# Reshaping a nanobody against a Coemansia cysteine protease

The target is a cysteine protease from Coemansia, possibly a single domain of it: MFSRFKLKIGLDCPFTVASIAREGAGMRLRELHGQWTPNTDCAGGPVDQCYSRNPRFLVRTDQETTVFARLQTPHTDNLPLINVSVFAFDDAVLGEMCASSGSYTNSPQGVATRSTAIGKSGPAEYLVVASTWDHDVDASFVLYFYSEHSVDITPLF

The starting binder is this nanobody, numbered sequentially along its chain: QVQLVESGGGLVQAGGSLRLSCAASGFTISRYNSHWYRQAPGKEREWVAAIIYFTNSTHYADSVKGRFTISRDNAKNTVYLQMNSLKPEDTAVYYCNVSRITRSRDDENYWGQGTQVTVSS

This is the structural model for those sequences.
Amino acid sequence: MFSRFKLKIGLDCPFTVASIAREGAGMRLRELHGQWTPNTDCAGGPVDQCYSRNPRFLVRTDQETTVFARLQTPHTDNLPLINVSVFAFDDAVLGEMCASSGSYTNSPQGVATRSTAIGKSGPAEYLVVASTWDHDVDASFVLYFYSEHSVDITPLF
Amino acid sequence: QVQLVESGGGLVQAGGSLRLSCAASGFTISRYNSHWYRQAPGKEREWVAAIIYFTNSTHYADSVKGRFTISRDNAKNTVYLQMNSLKPEDTAVYYCNVSRITRSRDDENYWGQGTQVTVSS
């Protein structure tokens, strides 16, 4: 019994995928891929002048929805210090921070925001910023974006 | 025309104080992160302080913590650096920088031309 169940789950489904399936159960999931590259992304935290060059994803809502985001670097031996943050994107500029994973950390499971509601005032735009603390990071990342309701997501990089 | 203009530099005795101003024109500074950098002769430019508009937090280099204070007056469209307990090693040209994230992939990033601070021993 368990070998059939295990064969359907374990053989074609890595541990990372199984972990993500339990996280945010009952929510919609978008898996988005990106990279920090040396010399072009100039990665850095918010106090760095280059914070504005980190990869970002435009999220559009048409109704209020609870969301959260997890950022991971699954193909990196030397895990970078990372953060994921969600901002209101007000009048085509970065507005108020809606959620953040907080301190930059290099956890094997990555970092995640708390659940937060967005889209409370009707259709709106938000920016999800995937950032590193250090400059010149060369790493691929995966953004797992969870939402109760459908959202449109467009990479801006 | 977009412009940042620093002022308030000058010659001061060690232990003294100066207040630098960075006045913005042609845009509204309230939606930008603001920074102060400095460059001493023969040295690389170094970061000094930042005020982050989306968290309203202030941050400082270790060499200036407790002595320098960054602030912003949105009504005057100006960023300030209050420098107290000045040391000869604070002698440098001080530069204002502002930046923000927009929809375009080109970030908005502006620099002033700098103001000289000289601290005599």

Every structure and binding outcome here is a model's prediction; none has been measured.

## 1. Arg31 to His and Ile52 to Val

In the binder's CDR1, Arg31 forms a salt bridge with target Asp90 and rests on Val93; in CDR2, Ile52 touches target Val47. Would substituting His and Val, respectively, leave the nanobody binding any differently?

No, predicted binding is essentially the same, and the starting design remains the current lead. His31 keeps only target Val93, while Val52 touches target Pro46 and Val47. The salt bridge appears dispensable.

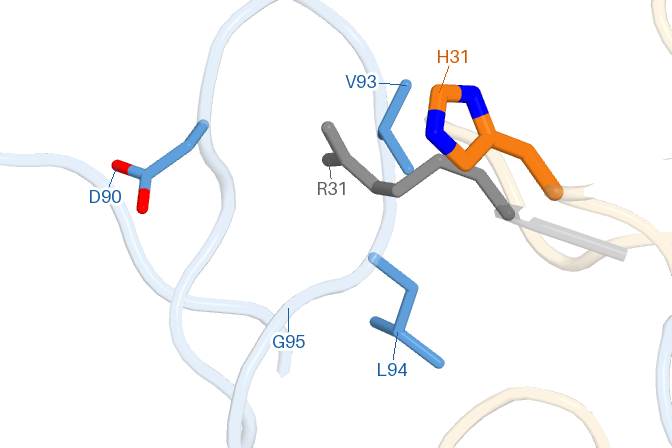
Arg31 to His near target Asp90 and Val93, with the old side chain gray, the new one orange and target residues blue. Throughout, dashed lines are the polar contacts of just the one model drawn; the discussion ignores those that don't recur across predictions.

## 2. Phe54 to Trp

Phe54 in CDR2 sits among target Pro46, Tyr51, Phe87, Leu94 and Met97. Is binding lower or higher with Trp there?

Higher, the model predicts, and this variant becomes the current lead. Trp54 keeps all those partners but Leu94, and binder Ala50 and Ile52 gain contacts with target Val47 and Pro46, respectively. The larger ring probably fills this hydrophobic patch better.

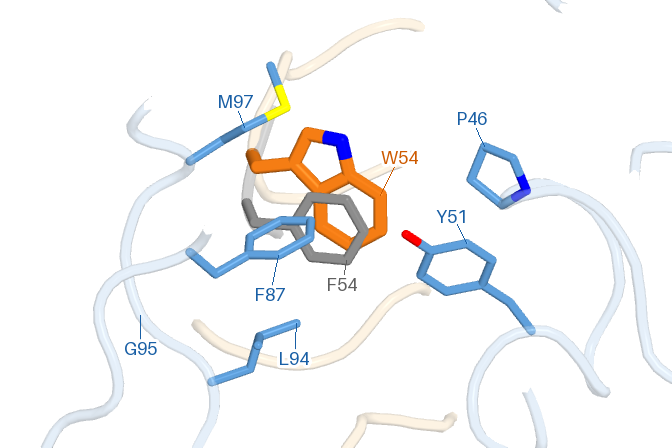
Phe54 to Trp among target Pro46, Tyr51, Phe87, Leu94 and Met97.

## 3. Arg100 to Gly, Thr102 to Val, Arg103 to Lys and Asn109 to Ile

In CDR3, Arg100 touches target Val93, Thr102's backbone hydrogen-bonds to target Arg56, Arg103 meets target Phe89 and Glu125, and Asn109 hydrogen-bonds to target Gln49. How would you characterise the impact of these four substitutions?

The modelled bound state is essentially unaltered in stability, so none is kept. Val102 preserves the backbone bond and Lys103 the salt bridge to Glu125, which may cushion the contacts lost at binder positions 100 and 109.

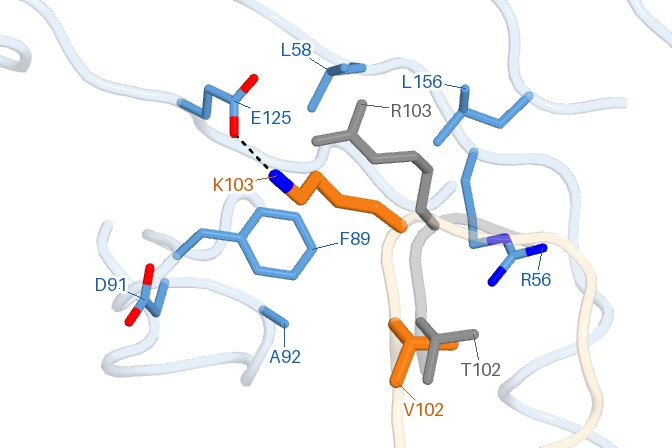
Arg103 to Lys and Thr102 to Val near target Arg56, Phe89 and Glu125.

## 4. His35 to Gly

His35 in CDR1 lies against target Val47 and Gln49 and hydrogen-bonds to the Val47 backbone. How would Gly change the interaction?

It would weaken it, by prediction, so His35 stays. Gly35 makes no lasting contact. Binder Tyr37 picks up a bond to that backbone, but apparently cannot replace the histidine's packing.

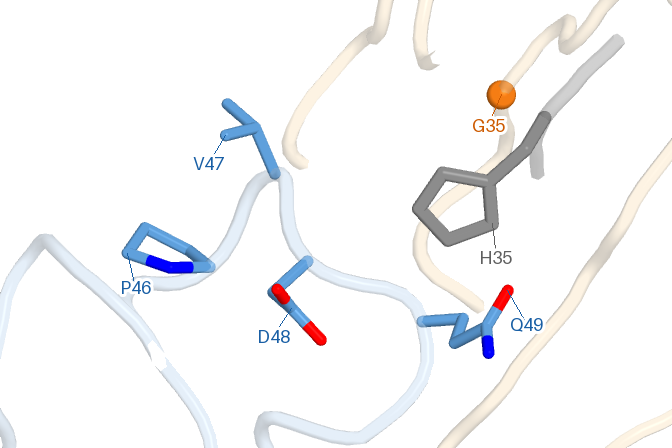
His35 to Gly beside target Pro46 through Gln49.

## 5. Asp107 to Lys

Asp107 in CDR3 hydrogen-bonds to target Ser52 and forms a salt bridge with Arg53. Would reversing its charge with Lys leave binding any different?

No, essentially no different in the model, and the current lead stands. Lys107 loses both partners, while binder Arg105 gains a salt bridge with target Asp41, perhaps compensating.

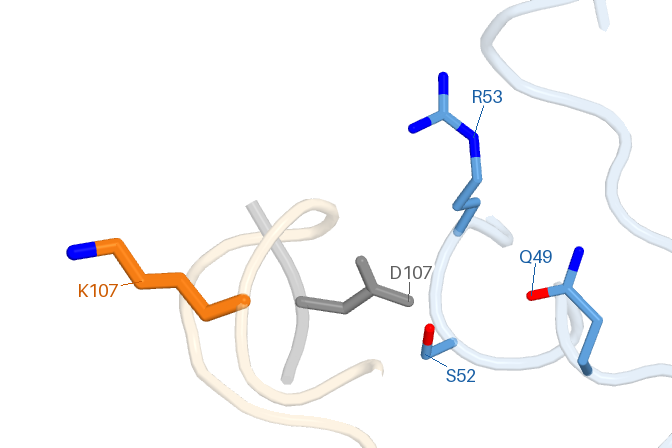
Asp107 to Lys near target Gln49, Ser52 and Arg53.

## 6. Asp107 to Gly

Take the same aspartate, still against target Ser52 and Arg53. Is binding lower or higher when Gly replaces it?

Predicted binding is higher, making this the current lead. Gly107 only grazes target Ser52, but binder Ser104 gains a backbone hydrogen bond to target Arg56. Glycine's flexibility may let the loop settle more comfortably.

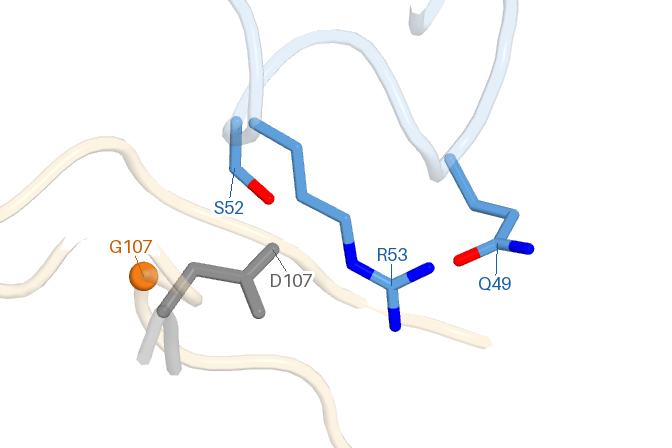
Asp107 to Gly near target Gln49, Ser52 and Arg53.

## 7. Asn33 to Thr

Asn33 in CDR1 just brushes target Pro46. What impact would Thr have on the bound state?

The computed bound state is destabilised, and the variant is dropped. Thr33 makes the same faint contact. Binder Tyr53 loses its bond to target Gly95, though it and Trp54 gain packing against target Leu94. These shifts do not clearly explain the loss.

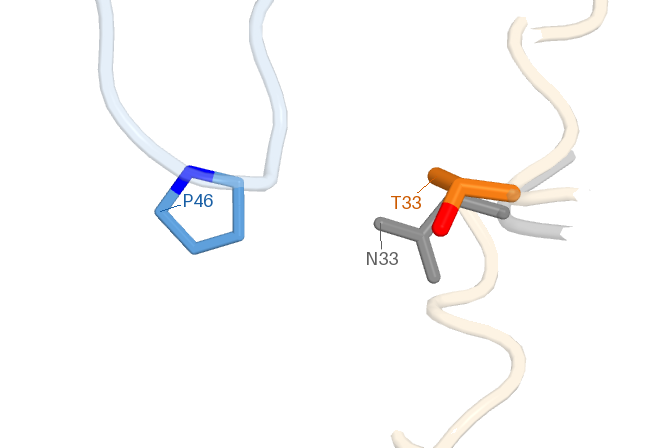
Asn33 to Thr beside target Pro46.

## 8. Tyr53 to Leu

Tyr53 in CDR2 hydrogen-bonds to the backbone of target Leu94 and Gly95. How would Leu change the interaction?

It is predicted to weaken it greatly, so Tyr53 stays. The model cannot place this variant reliably, leaving no contacts to interpret. Possibly a branched side chain cannot replace a flat ring against this stretch of backbone.

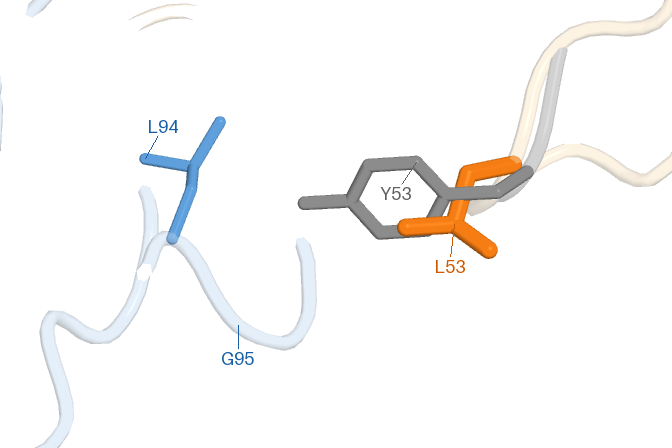
Tyr53 to Leu, laid onto the earlier design's pose, beside target Leu94 and Gly95.

## 9. Arg31 to Tyr

In the current lead, Arg31 hydrogen-bonds to the backbone of target Leu94. Would Tyr make the nanobody bind any differently?

No, expected binding is about the same, and Arg31 is retained. Tyr31 merely skims Leu94, again suggesting that little depends on this side chain.

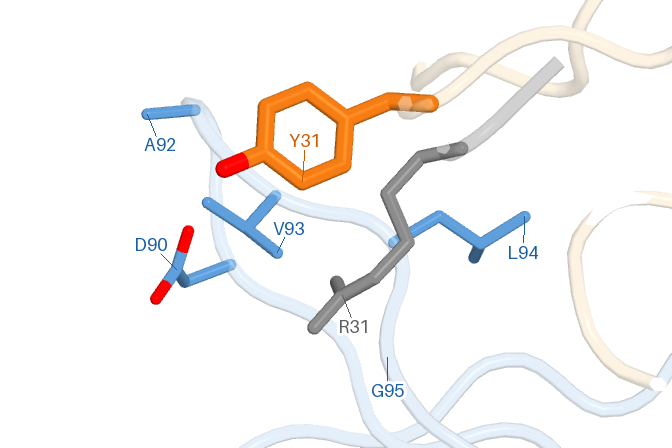
Arg31 to Tyr near target Asp90, Val93 and Leu94.

## 10. Ala50 to Arg and Thr55 to Ala

In CDR2, Ala50 sits against target Val47, and Thr55 scarcely reaches target Met97. Is binding lower or higher after both substitutions?

Far lower, by prediction, and neither is kept. No dependable bound arrangement emerges. A long, charged arginine may not fit against Val47, but the two effects cannot be separated.

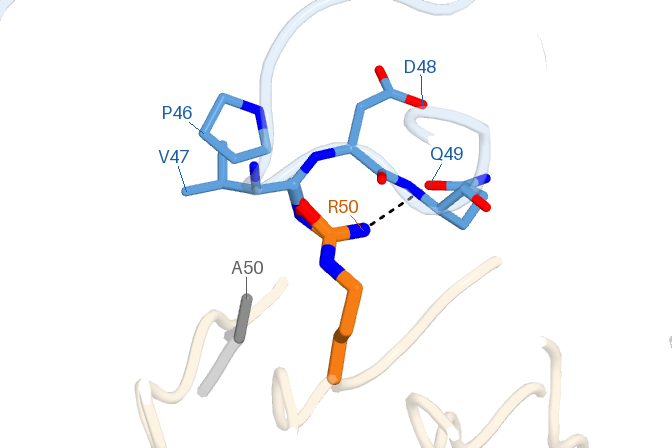
Ala50 to Arg near target Pro46 through Gln49.

## 11. Asn33 to Leu

Return to binder Asn33, at the edge of target Pro46. How would you characterise the impact of Leu?

The modelled bound state is stabilised, and this becomes the current lead. Leu33 nestles against target Pro46 and Tyr51, and binder Ile101 gains a backbone-to-backbone hydrogen bond with target Leu94. Leucine probably offers a hydrophobic reach that polar Asn and shorter Thr lack.

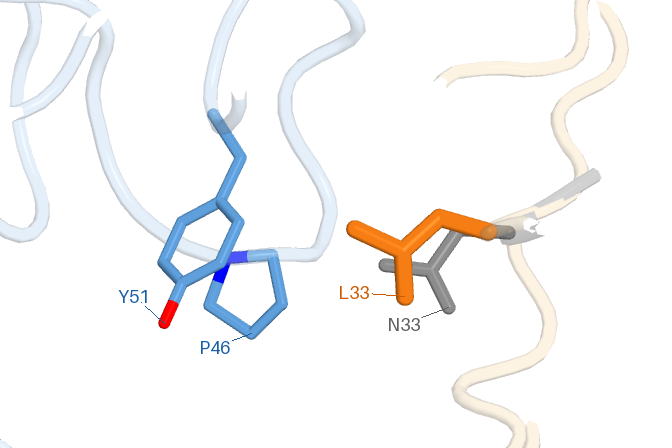
Asn33 to Leu beside target Pro46 and Tyr51.

## 12. Tyr53 to Phe and Ser99 to Thr

Binder Tyr53 bonds to the backbone of target Leu94 and Gly95, while Ser99 in CDR3 lightly touches target Gln49 and Ser52. How would these substitutions change the interaction?

They would strengthen it, the model says, and both join the current lead. Phe53 lies against target Leu94 and Gly95, and Thr99 hydrogen-bonds to the backbone of target Gln49. Neither earns sole credit, but the ring seems to matter more than tyrosine's hydroxyl.

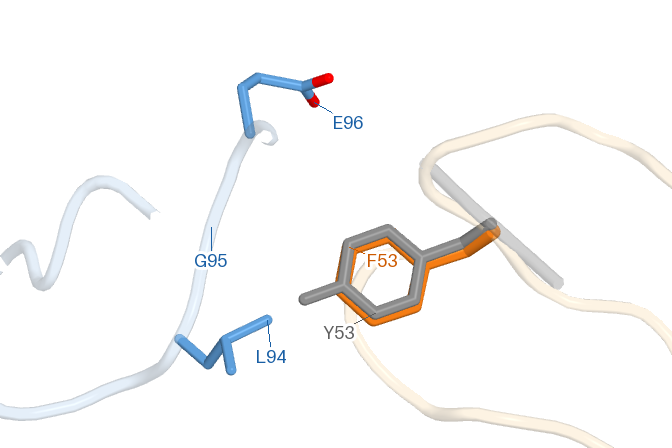
Tyr53 to Phe beside target Leu94, Gly95 and Glu96.

## 13. Ile52 to Val, Thr102 to Ser, Asp106 to Asn and Gly107 to Arg

Binder Ile52 touches target Pro46, and Thr102 bonds to target Arg56. In CDR3, Asp106 pairs with target Arg53 and bonds to Ser52, which binder Gly107 grazes. Would the four substitutions leave the nanobody binding any differently?

Yes, far more weakly in the prediction, so all are discarded. Val52 and Ser102 keep their contacts, Asn106 trades the salt bridge for a hydrogen bond, and Arg107 finds no steady partner. A more positive loop near target Arg53 may be unfavourable, though no single cause is isolated.

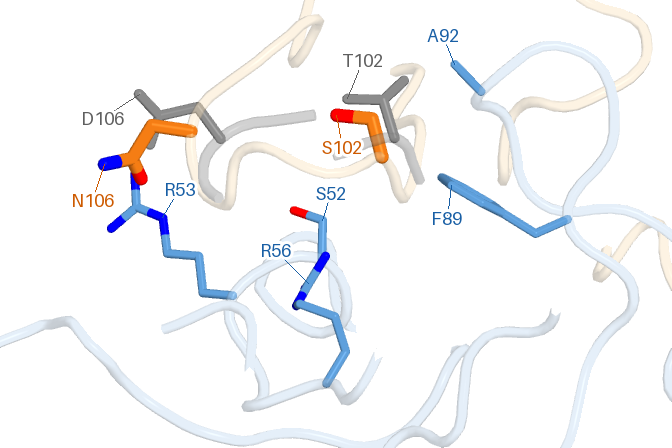
Thr102 to Ser and Asp106 to Asn near target Ser52, Arg53 and Arg56.

## 14. Phe53 to Glu

Binder Phe53 covers target Leu94 and Gly95. Is binding lower or higher with Glu?

Computed binding is much lower, and Phe53 stays. Glu53 holds no contact, and binder His35, Ile101 and Arg103 each lose a hydrogen bond. Together with the Leu variant, this suggests that the position needs an aromatic ring.

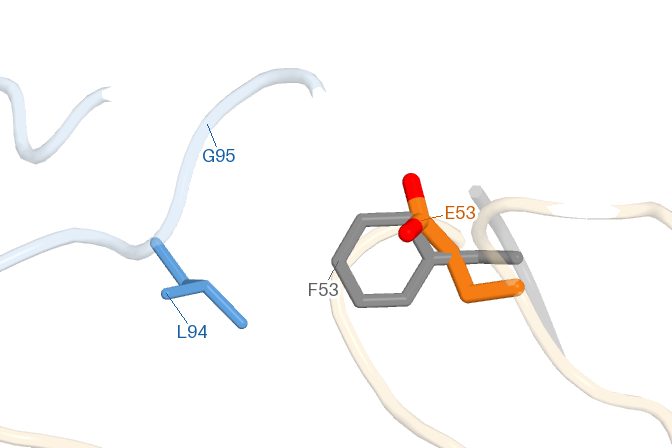
Phe53 to Glu beside target Leu94 and Gly95.

## 15. Ser30 to Glu, Tyr32 to Phe, Thr55 to Asp and Asp106 to Pro

Ser30 and Tyr32 in CDR1 and Thr55 in CDR2 have no steady target partners; binder Asp106 engages target Ser52 and Arg53. What is the combined impact on the bound state?

It is predicted to be stabilised, and all four enter the current lead. The first three still make no lasting contact, while Pro106 rests against target Arg53 without a salt bridge. Proline may stiffen the loop helpfully, but the gain belongs to the group.

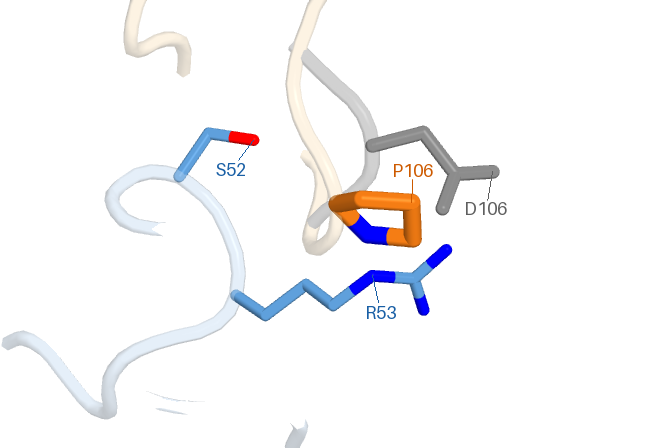
Asp106 to Pro beside target Ser52 and Arg53.

## 16. Gly107 to Asp

The backbone of binder Gly107 now hydrogen-bonds to target Ser52. How would restoring Asp change the interaction?

It is expected to weaken it, so Gly107 stays. Asp107 bonds to target Ser52, but binder Thr99 loses its bond to target Gln49, and Pro106 leaves target Arg53. Again, the loop seems to sit better with glycine.

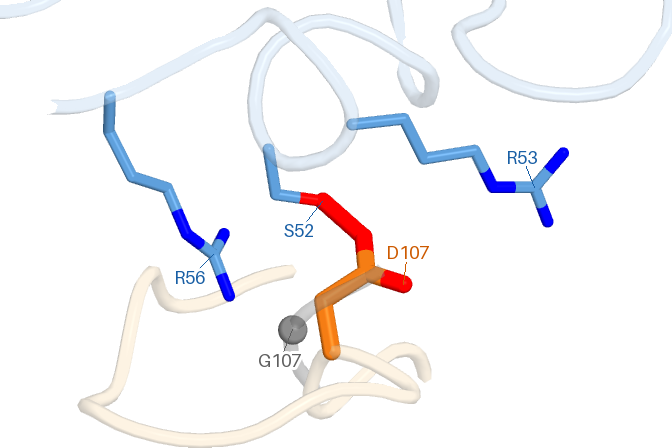
Gly107 to Asp near target Ser52, Arg53 and Arg56.

## 17. Asn97 to Leu

Asn97, at the base of CDR3, makes glancing contact with target Gln49. Would the nanobody bind any differently with Leu?

Yes, more weakly in the model, and Asn97 stays. Leu97 presses against Gln49, while binder His35 loses its packing with target Asp48 and Gln49. Leucine may be crowding out a useful neighbour.

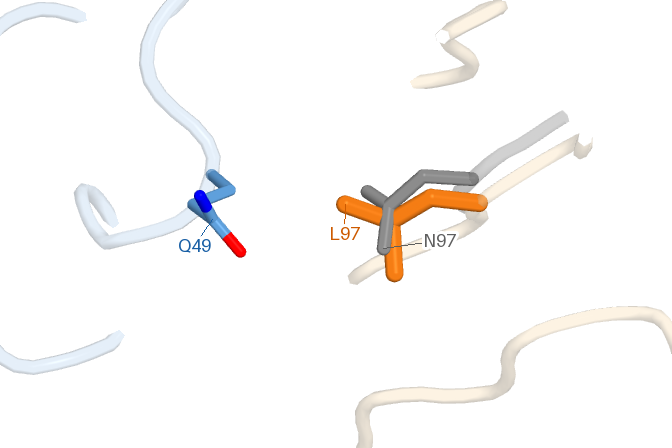
Asn97 to Leu beside target Gln49.

## What this target wants

The best design is variant 15, predicted to bind far better than the start: QVQLVESGGGLVQAGGSLRLSCAASGFTIERFLSHWYRQAPGKEREWVAAIIFWDNSTHYADSVKGRFTISRDNAKNTVYLQMNSLKPEDTAVYYCNVTRITRSRPGENYWGQGTQVTVSS

It carries Ser30 to Glu, Tyr32 to Phe, Asn33 to Leu, Tyr53 to Phe, Phe54 to Trp, Thr55 to Asp, Ser99 to Thr, Asp106 to Pro and Asp107 to Gly.

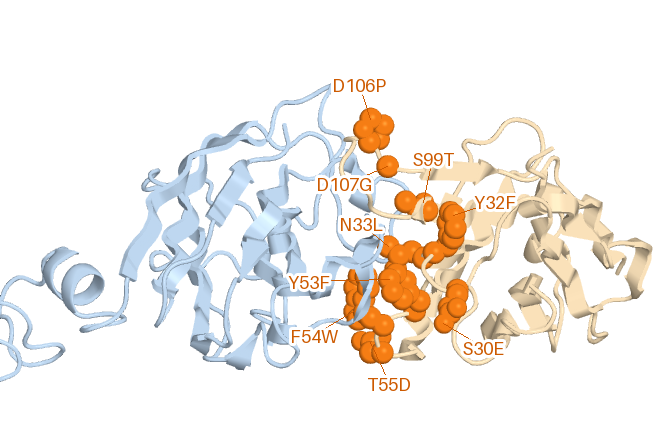
The final complex, with the target pale blue, the binder pale orange and substituted side chains as orange spheres.

The predictions favour hydrophobic bulk around target Pro46 and Tyr51, supplied by binder Leu33 and Trp54, and an aromatic ring at binder position 53 against target Leu94 and Gly95. Along target Val47 to Gln49, they favour keeping binder His35, Asn97 and probably the small Ala50.

In CDR3, they favour glycine at 107, in a loop that makes backbone hydrogen bonds to target Ser52, Arg56 and Leu94 and offers a positive side chain at 103 to target Glu125. Salt bridges from binder positions 31, 106 and 107 appear expendable. The predictions argue against losing the ring at binder position 53, stripping or crowding His35, and, less certainly, placing a bulky charge at position 50.